# Designing a nanobody against a MaoC-like protein

The target is a MaoC-like domain-containing protein from a Phycisphaeraceae bacterium.

Target sequence: MKKKAAVYRYDEIDIGSVHSFTRTITHDDVLKFAELSGDLNPLHLSEVFGRSSQFGKNVVHGMLTASLFSTLLGMYCPGEKCLYLGQTLQFKMPLFYEETVKVKGTVVNKVDALNILTMKTEIFRDKDLIVSGEAQIQLID

Starting nanobody, numbered sequentially: QVQLQESGGGLVQAGGSLRLSCAASGSLTGLNIMGWYRQAPGKQREFVAISLGSLTAEAGSVKGRFTISRDNAKNTVYLQMNSLEPEDTAVYYCNVEVNRIPYWGQGTQVTVSA

Here is the predicted structure of the unmutated complex.
Amino acid sequence: MKKKAAVYRYDEIDIGSVHSFTRTITHDDVLKFAELSGDLNPLHLSEVFGRSSQFGKNVVHGMLTASLFSTLLGMYCPGEKCLYLGQTLQFKMPLFYEETVKVKGTVVNKVDALNILTMKTEIFRDKDLIVSGEAQIQLID
Amino acid sequence: QVQLQESGGGLVQAGGSLRLSCAASGSLTGLNIMGWYRQAPGKQREFVAISLGSLTAEAGSVKGRFTISRDNAKNTVYLQMNSLEPEDTAVYYCNVEVNRIPYWGQGTQVTVSA
Repeated sequence: MKKKAAVYRYDEIDIGSVHSFTRTITHDDVLKFAELSGDLNPLHLSEVFGRSSQFGKNVVHGMLTASLFSTLLGMYCPGEKCLYLGQTLQFKMPLFYEETVKVKGTVVNKVDALNILTMKTEIFRDKDLIVSGEAQIQLID
Repeated sequence: QVQLQESGGGLVQAGGSLRLSCAASGSLTGLNIMGWYRQAPGKQREFVAISLGSLTAEAGSVKGRFTISRDNAKNTVYLQMNSLEPEDTAVYYCNVEVNRIPYWGQGTQVTVSA
């Protein structure tokens, strides 16, 4: 886990640059997220319910998986000096406990007058796209 | 291992109330799921209510009539069932999950007469 946020100036960030990290989402992570968020849907939590579902087992909360974009932006790029303005999300495939994902951000646009980046944000399990979206971030100072 | 002791079932007239209890003992550590399921004759087992820490949720079909609660000091979970209807007739099972392993009580019959 990254312990210190990156520090980028706006002019150090190029269109086309790529930032990524990996993370394993554990059963304990899911329990903590359910407790924090209040999302106790048994699809995520009850082994019996998950086994009976269309997925055959429990599914990680889509919003837990997507929360890793906050880590991407706040710790990797742009890091410390940013304001997270917006995020779109599309949930493409289910994720299961104890699976490892790659979280990837690609800078696709910059608006120099406003110091705003647009980043394509994606989460993969191997080659499978699990979550996709775009983030808008303003760099501060 | 986890041992579960259920109580509180029985026969009640429509509109009545019952309170089920389930005391858990044994190797309970950490944040654990406790809850209730039910199974009517000829039907699949159905989710009723779940508890995680201090948080609770009830199935939509029973929300407003049934309330799960938990006494963490006693490792006991309760199901307060109000405004009972004949379609609530089922065997009610206490469920505890520890380290992704489900444990079940013996089941308690609830019968609601018209």

Every structure here is computed rather than measured, so each effect on binding is a prediction.

## 1. L52M, G53N, R100N

The binder's L52 rests against target L31, A34, E35 and L40, its G53 grazes E35, and its R100 meets target H27 and Y97. What would you expect L52M, G53N and R100N to do to binding?

Weaken it greatly, by prediction. No reliable pose emerges, so contacts cannot tell us why.

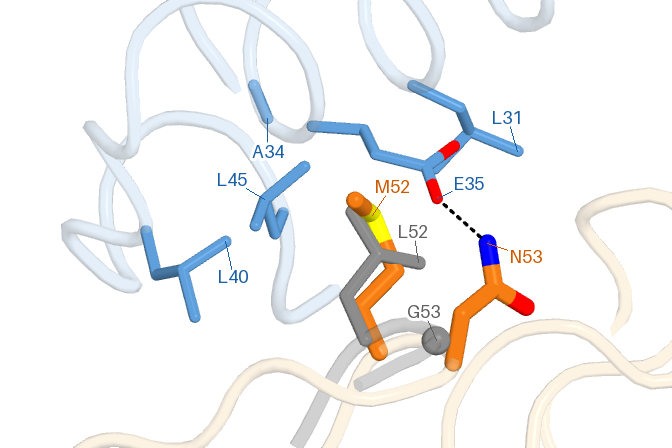
L52M and G53N near target A34, E35 and L40, with old side chains gray, new ones orange and target residues blue. Dashes in these pictures mark polar contacts in a single prediction; the text goes by what most predictions agree on, which may be fewer bonds.

## 2. L31I, I33R, L52H

Binder L31 and L52 both touch target L31 and E35, while binder I33 touches target L31 and L45. Are L31I, I33R and L52H a gain, a loss or a wash?

A large predicted loss, with no dependable pose. Polar replacements may suit the target's leucines poorly.

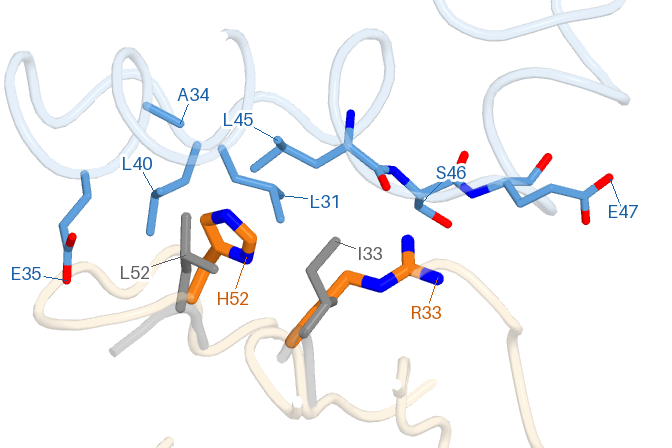
L52H and I33R, overlaid on the baseline's pose, near target L31, E35 and L45.

## 3. L52I, E97K

L52I rebranches the leucine beside target A34. E97K reverses a charge that touches target S46 and hydrogen-bonds to the backbone of target E47. Does the target get a stronger partner?

No, a far weaker one is predicted. The candidate's placement is uncertain, and either edit could be responsible.

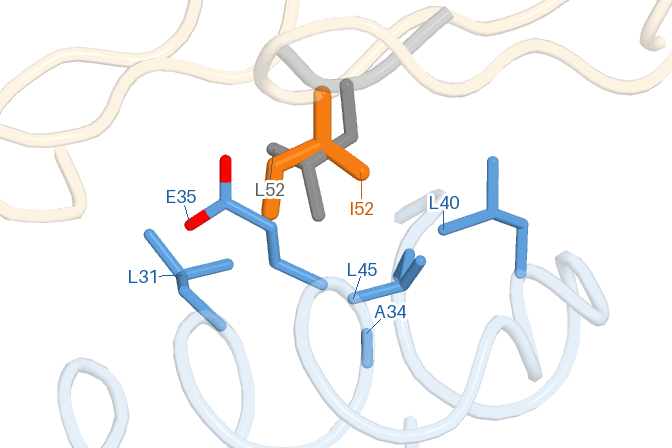
L52I near target L31, A34, E35 and L40.

## 4. I33S, L52G, R100F

I33S and L52G shrink two residues lying on target L31, and R100F replaces the arginine against target H27 and Y97. Which way does binding move?

Sharply downward in the model, which settles on no trustworthy pose. Removing so much nonpolar surface plausibly costs packing.

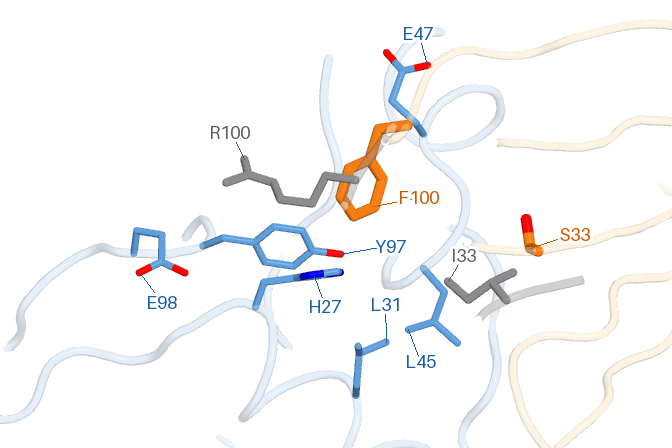
R100F and I33S near target H27, L31, L45 and Y97.

## 5. E97T, R100Q

E97T removes the binder's negative charge beside target S46 and E47, and R100Q its positive charge beside target H27 and Y97. What should that do to binding?

Probably strengthen it: the prediction improves, and this candidate becomes the baseline. Binder T97 has no lasting contact, while Q100 touches target H27 and hydrogen-bonds to target E98. Binder L52 leaves target L40. Less repulsion from E47 may help, though neither edit is tested alone.

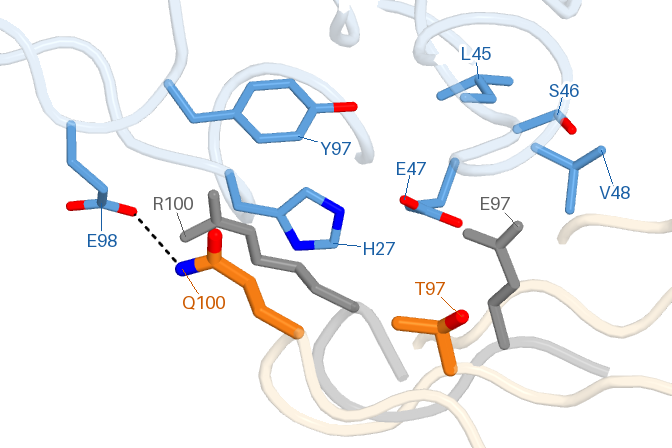
R100Q and E97T near target H27, E47 and E98.

## 6. L52F, G53N, L55M

Binder L52 contacts target L31, A34 and E35, G53 brushes E35, and binder L55 spans target E35 and L40. L52F, G53N and L55M: gain, loss or wash?

A heavy computed loss, without a convincing pose. Phenylalanine may fit poorly, but no contacts confirm that.

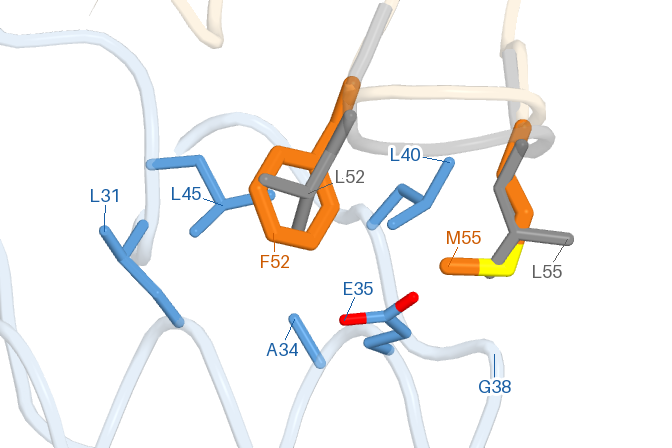
L52F and L55M near target A34, E35 and L40.

## 7. G53K, Q100R

Binder G53 hardly reaches target E35, and binder Q100 hydrogen-bonds to target E98. Do G53K and Q100R make a stronger partner than the baseline?

Yes, a stronger one is predicted, and both edits carry forward. K53 forms a salt bridge with E35, and the restored R100 forms one with E98. These charge pairs probably outweigh the packing lost between binder L31 and target E35, and between binder I50 and A57 and target L40.

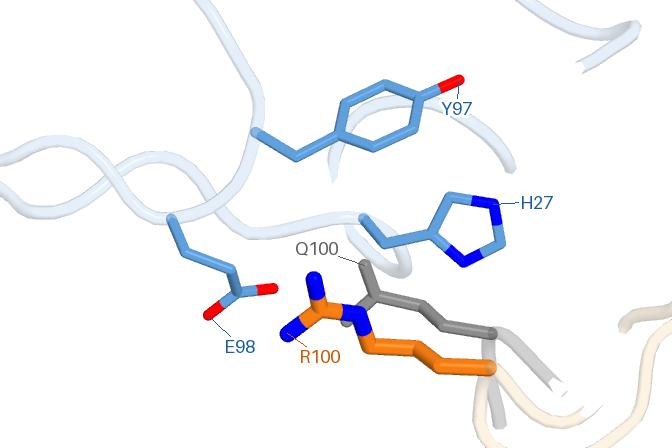
Q100R near target H27, Y97 and E98.

## 8. N32R, K53E, A57V

Binder K53 pairs with target E35, while binder N32 and A57 skim target L31 and L40, respectively. In which direction do N32R, K53E and A57V send binding?

Steeply downward, by computation. V57 packs against L40 and R32 finds no steady partner, but E53 puts a negative charge beside E35. Trading attraction for repulsion is the likeliest cause.

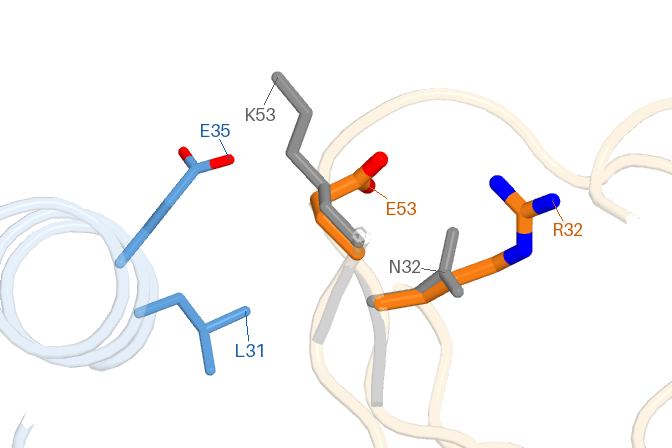
K53E and N32R near target L31 and E35.

## 9. I33F, L52Y, L55N

Binder I33 lies on target L31 and L45, and binder L52 and L55 share target E35 and L40. What do you expect from I33F, L52Y and L55N?

Much weaker predicted binding, with the pose unresolved. The rings may not fit, and asparagine offers L40 less nonpolar surface.

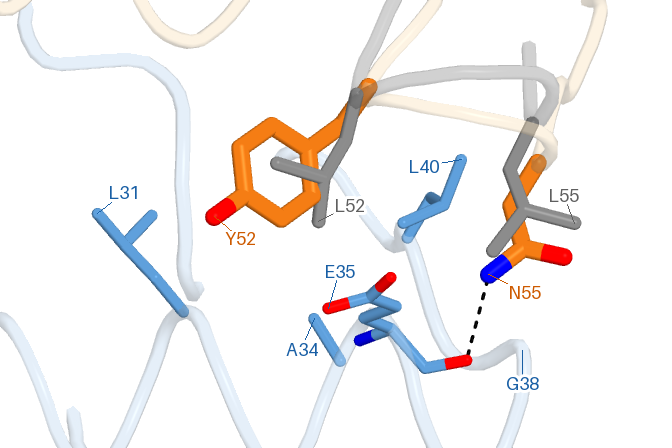
L55N and L52Y near target A34, E35 and L40.

## 10. L52V, L55M, R100F

L52V and L55M alter the leucines covering target A34, E35 and L40, and R100F replaces the arginine paired with target E98. Gain, loss or wash?

A large modelled loss. M55 keeps leucine's contacts, but V52 reaches only L40. F100 touches target H27, Y97 and E98 without a salt bridge. Shorter reach and lost charge may both contribute.

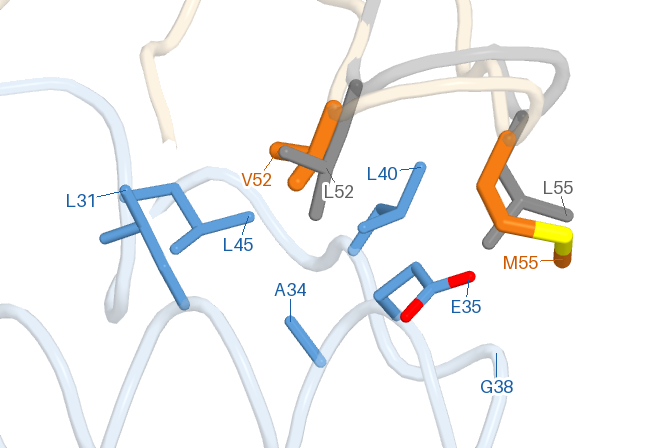
L52V and L55M near target A34, E35 and L40.

## 11. L31M, A57N, N99G

Binder L31 touches target L31 and K32, binder A57 just reaches target L40, and binder N99 has no stable contact. Do L31M, A57N and N99G give the target a stronger partner?

Yes, by prediction, and this becomes the baseline. M31 extends to target E35, N57 hydrogen-bonds to the backbone of L40, and G99 grazes target H27. The added packing and hydrogen bond may explain the gain, which comes even though binder R100 loses its salt bridge to target E98.

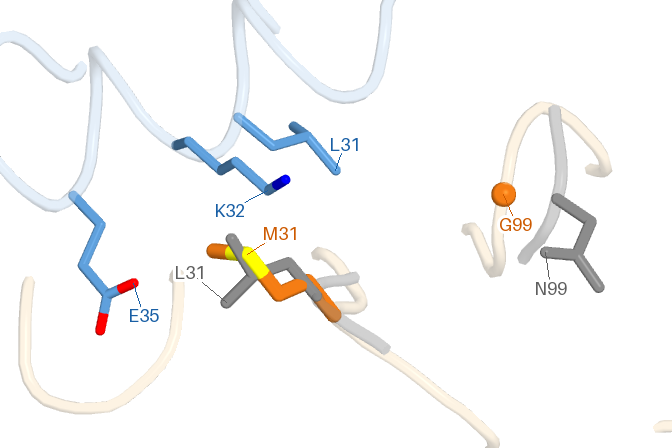
L31M and N99G, shown with target L31, K32 and E35.

## 12. I50V, L55F, G99R

I50V trims a contact with target L40 and L45, L55F enlarges the residue on target E35 and L40, and G99R adds a long side chain beside target H27. Which way does binding go?

Far downward, the model predicts. Without a credible pose, the cause stays open.

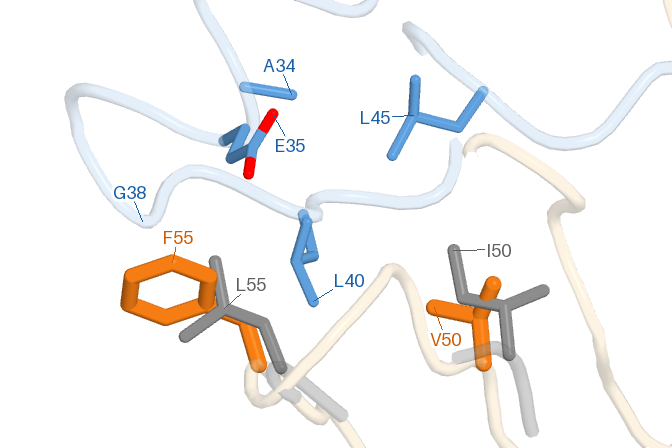
L55F and I50V near target E35, L40 and L45.

## 13. K53I, L55S, R100K

Binder K53 bridges to target E35, L55 covers target E35 and L40, and R100 leans on target H27 and Y97. What would K53I, L55S and R100K do to binding?

Probably weaken it, according to the model. Binder I53, S54 and S55 all hydrogen-bond to E35, and K100 touches target H27 and E98. However, E35 loses its salt bridge and its contact with binder M31, and the new hydrogen bonds apparently do not compensate.

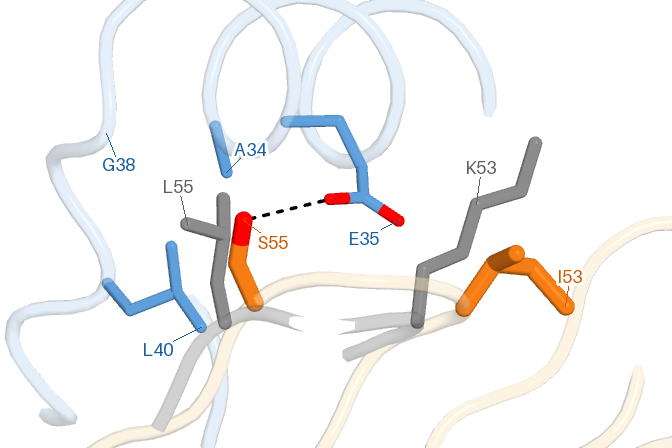
L55S and K53I near target E35 and L40.

## 14. I33L, L52E, L55R

Binder I33 meets target L31 and L45, while binder L52 and L55 flank target E35. Are I33L, L52E and L55R a gain, a loss or a wash?

A severe predicted loss, with no reliable placement. Charged side chains may substitute poorly for the leucines' packing, especially an acid near E35.

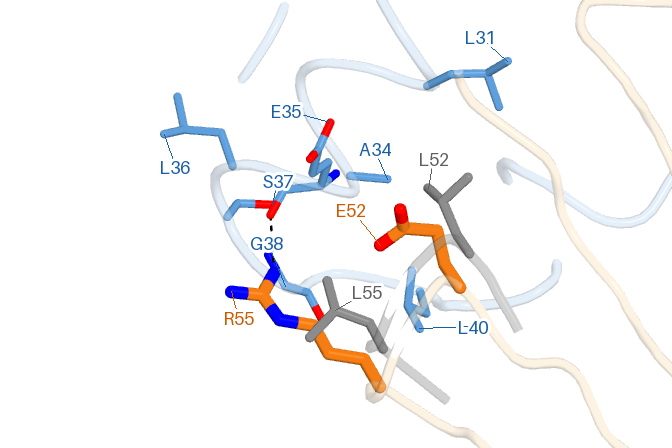
L55R and L52E near target A34, E35 and L40.

## 15. L55S, T56I, G99V

Binder L55 sits on target E35 and L40, while binder T56 and G99 lightly touch target L40 and H27, respectively. Where do L55S, T56I and G99V take binding?

Sharply downward in the prediction. Binder S54 and S55 hydrogen-bond to E35, I56 still only skims L40, and V99 holds no steady contact. Binder K53 loses its salt bridge, and binder M31 and F47 lose target E35 and F49, respectively, which suggests a wider disturbance.

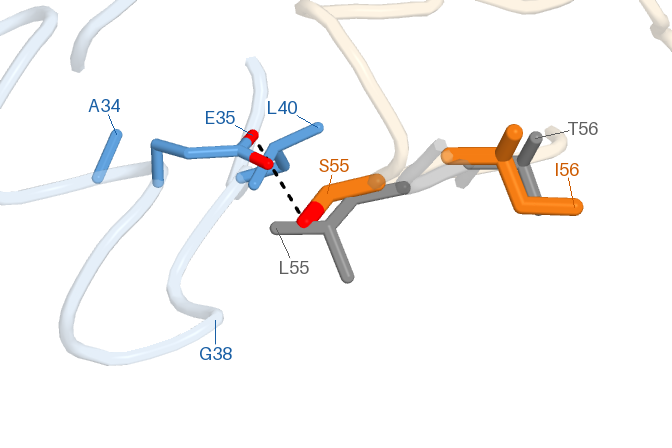
L55S and T56I near target E35 and L40.

## What this target wants

The best design is candidate 11, predicted to bind far better than the start. It carries L31M, G53K, A57N, E97T and N99G, with R100 restored.

Final sequence: QVQLQESGGGLVQAGGSLRLSCAASGSLTGMNIMGWYRQAPGKQREFVAISLKSLTNEAGSVKGRFTISRDNAKNTVYLQMNSLEPEDTAVYYCNVTVGRIPYWGQGTQVTVSA

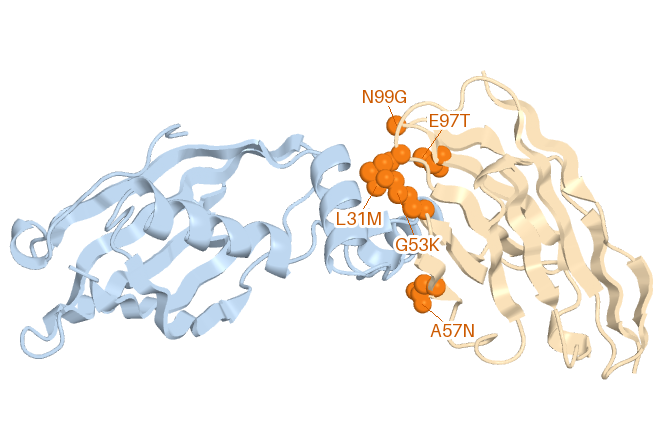
The final complex, with the target pale blue, the binder pale orange and side chains that differ from the start as orange spheres.

The predictions favor nonpolar binder residues M31, I33, I50, L52 and L55 over the target surface formed by L31, A34, E35, L40 and L45. Alongside them, they favor a positive K53 facing target E35, an N57 that hydrogen-bonds to the backbone of target L40, a neutral T97, a small G99, and R100 against target H27 and Y97. The binder's unedited framework aromatics Y37, F47 and W104 engage target P42, S46, V48 and F49.

The predictions argue against placing acids near target E35 or trading its salt bridge for neutral hydrogen bonds. They also favor leaving binder I33, L52 and L55 alone: every candidate that changes one fares worse, even with a similar side chain. Because edits always come in groups, each preference for a single position remains an inference.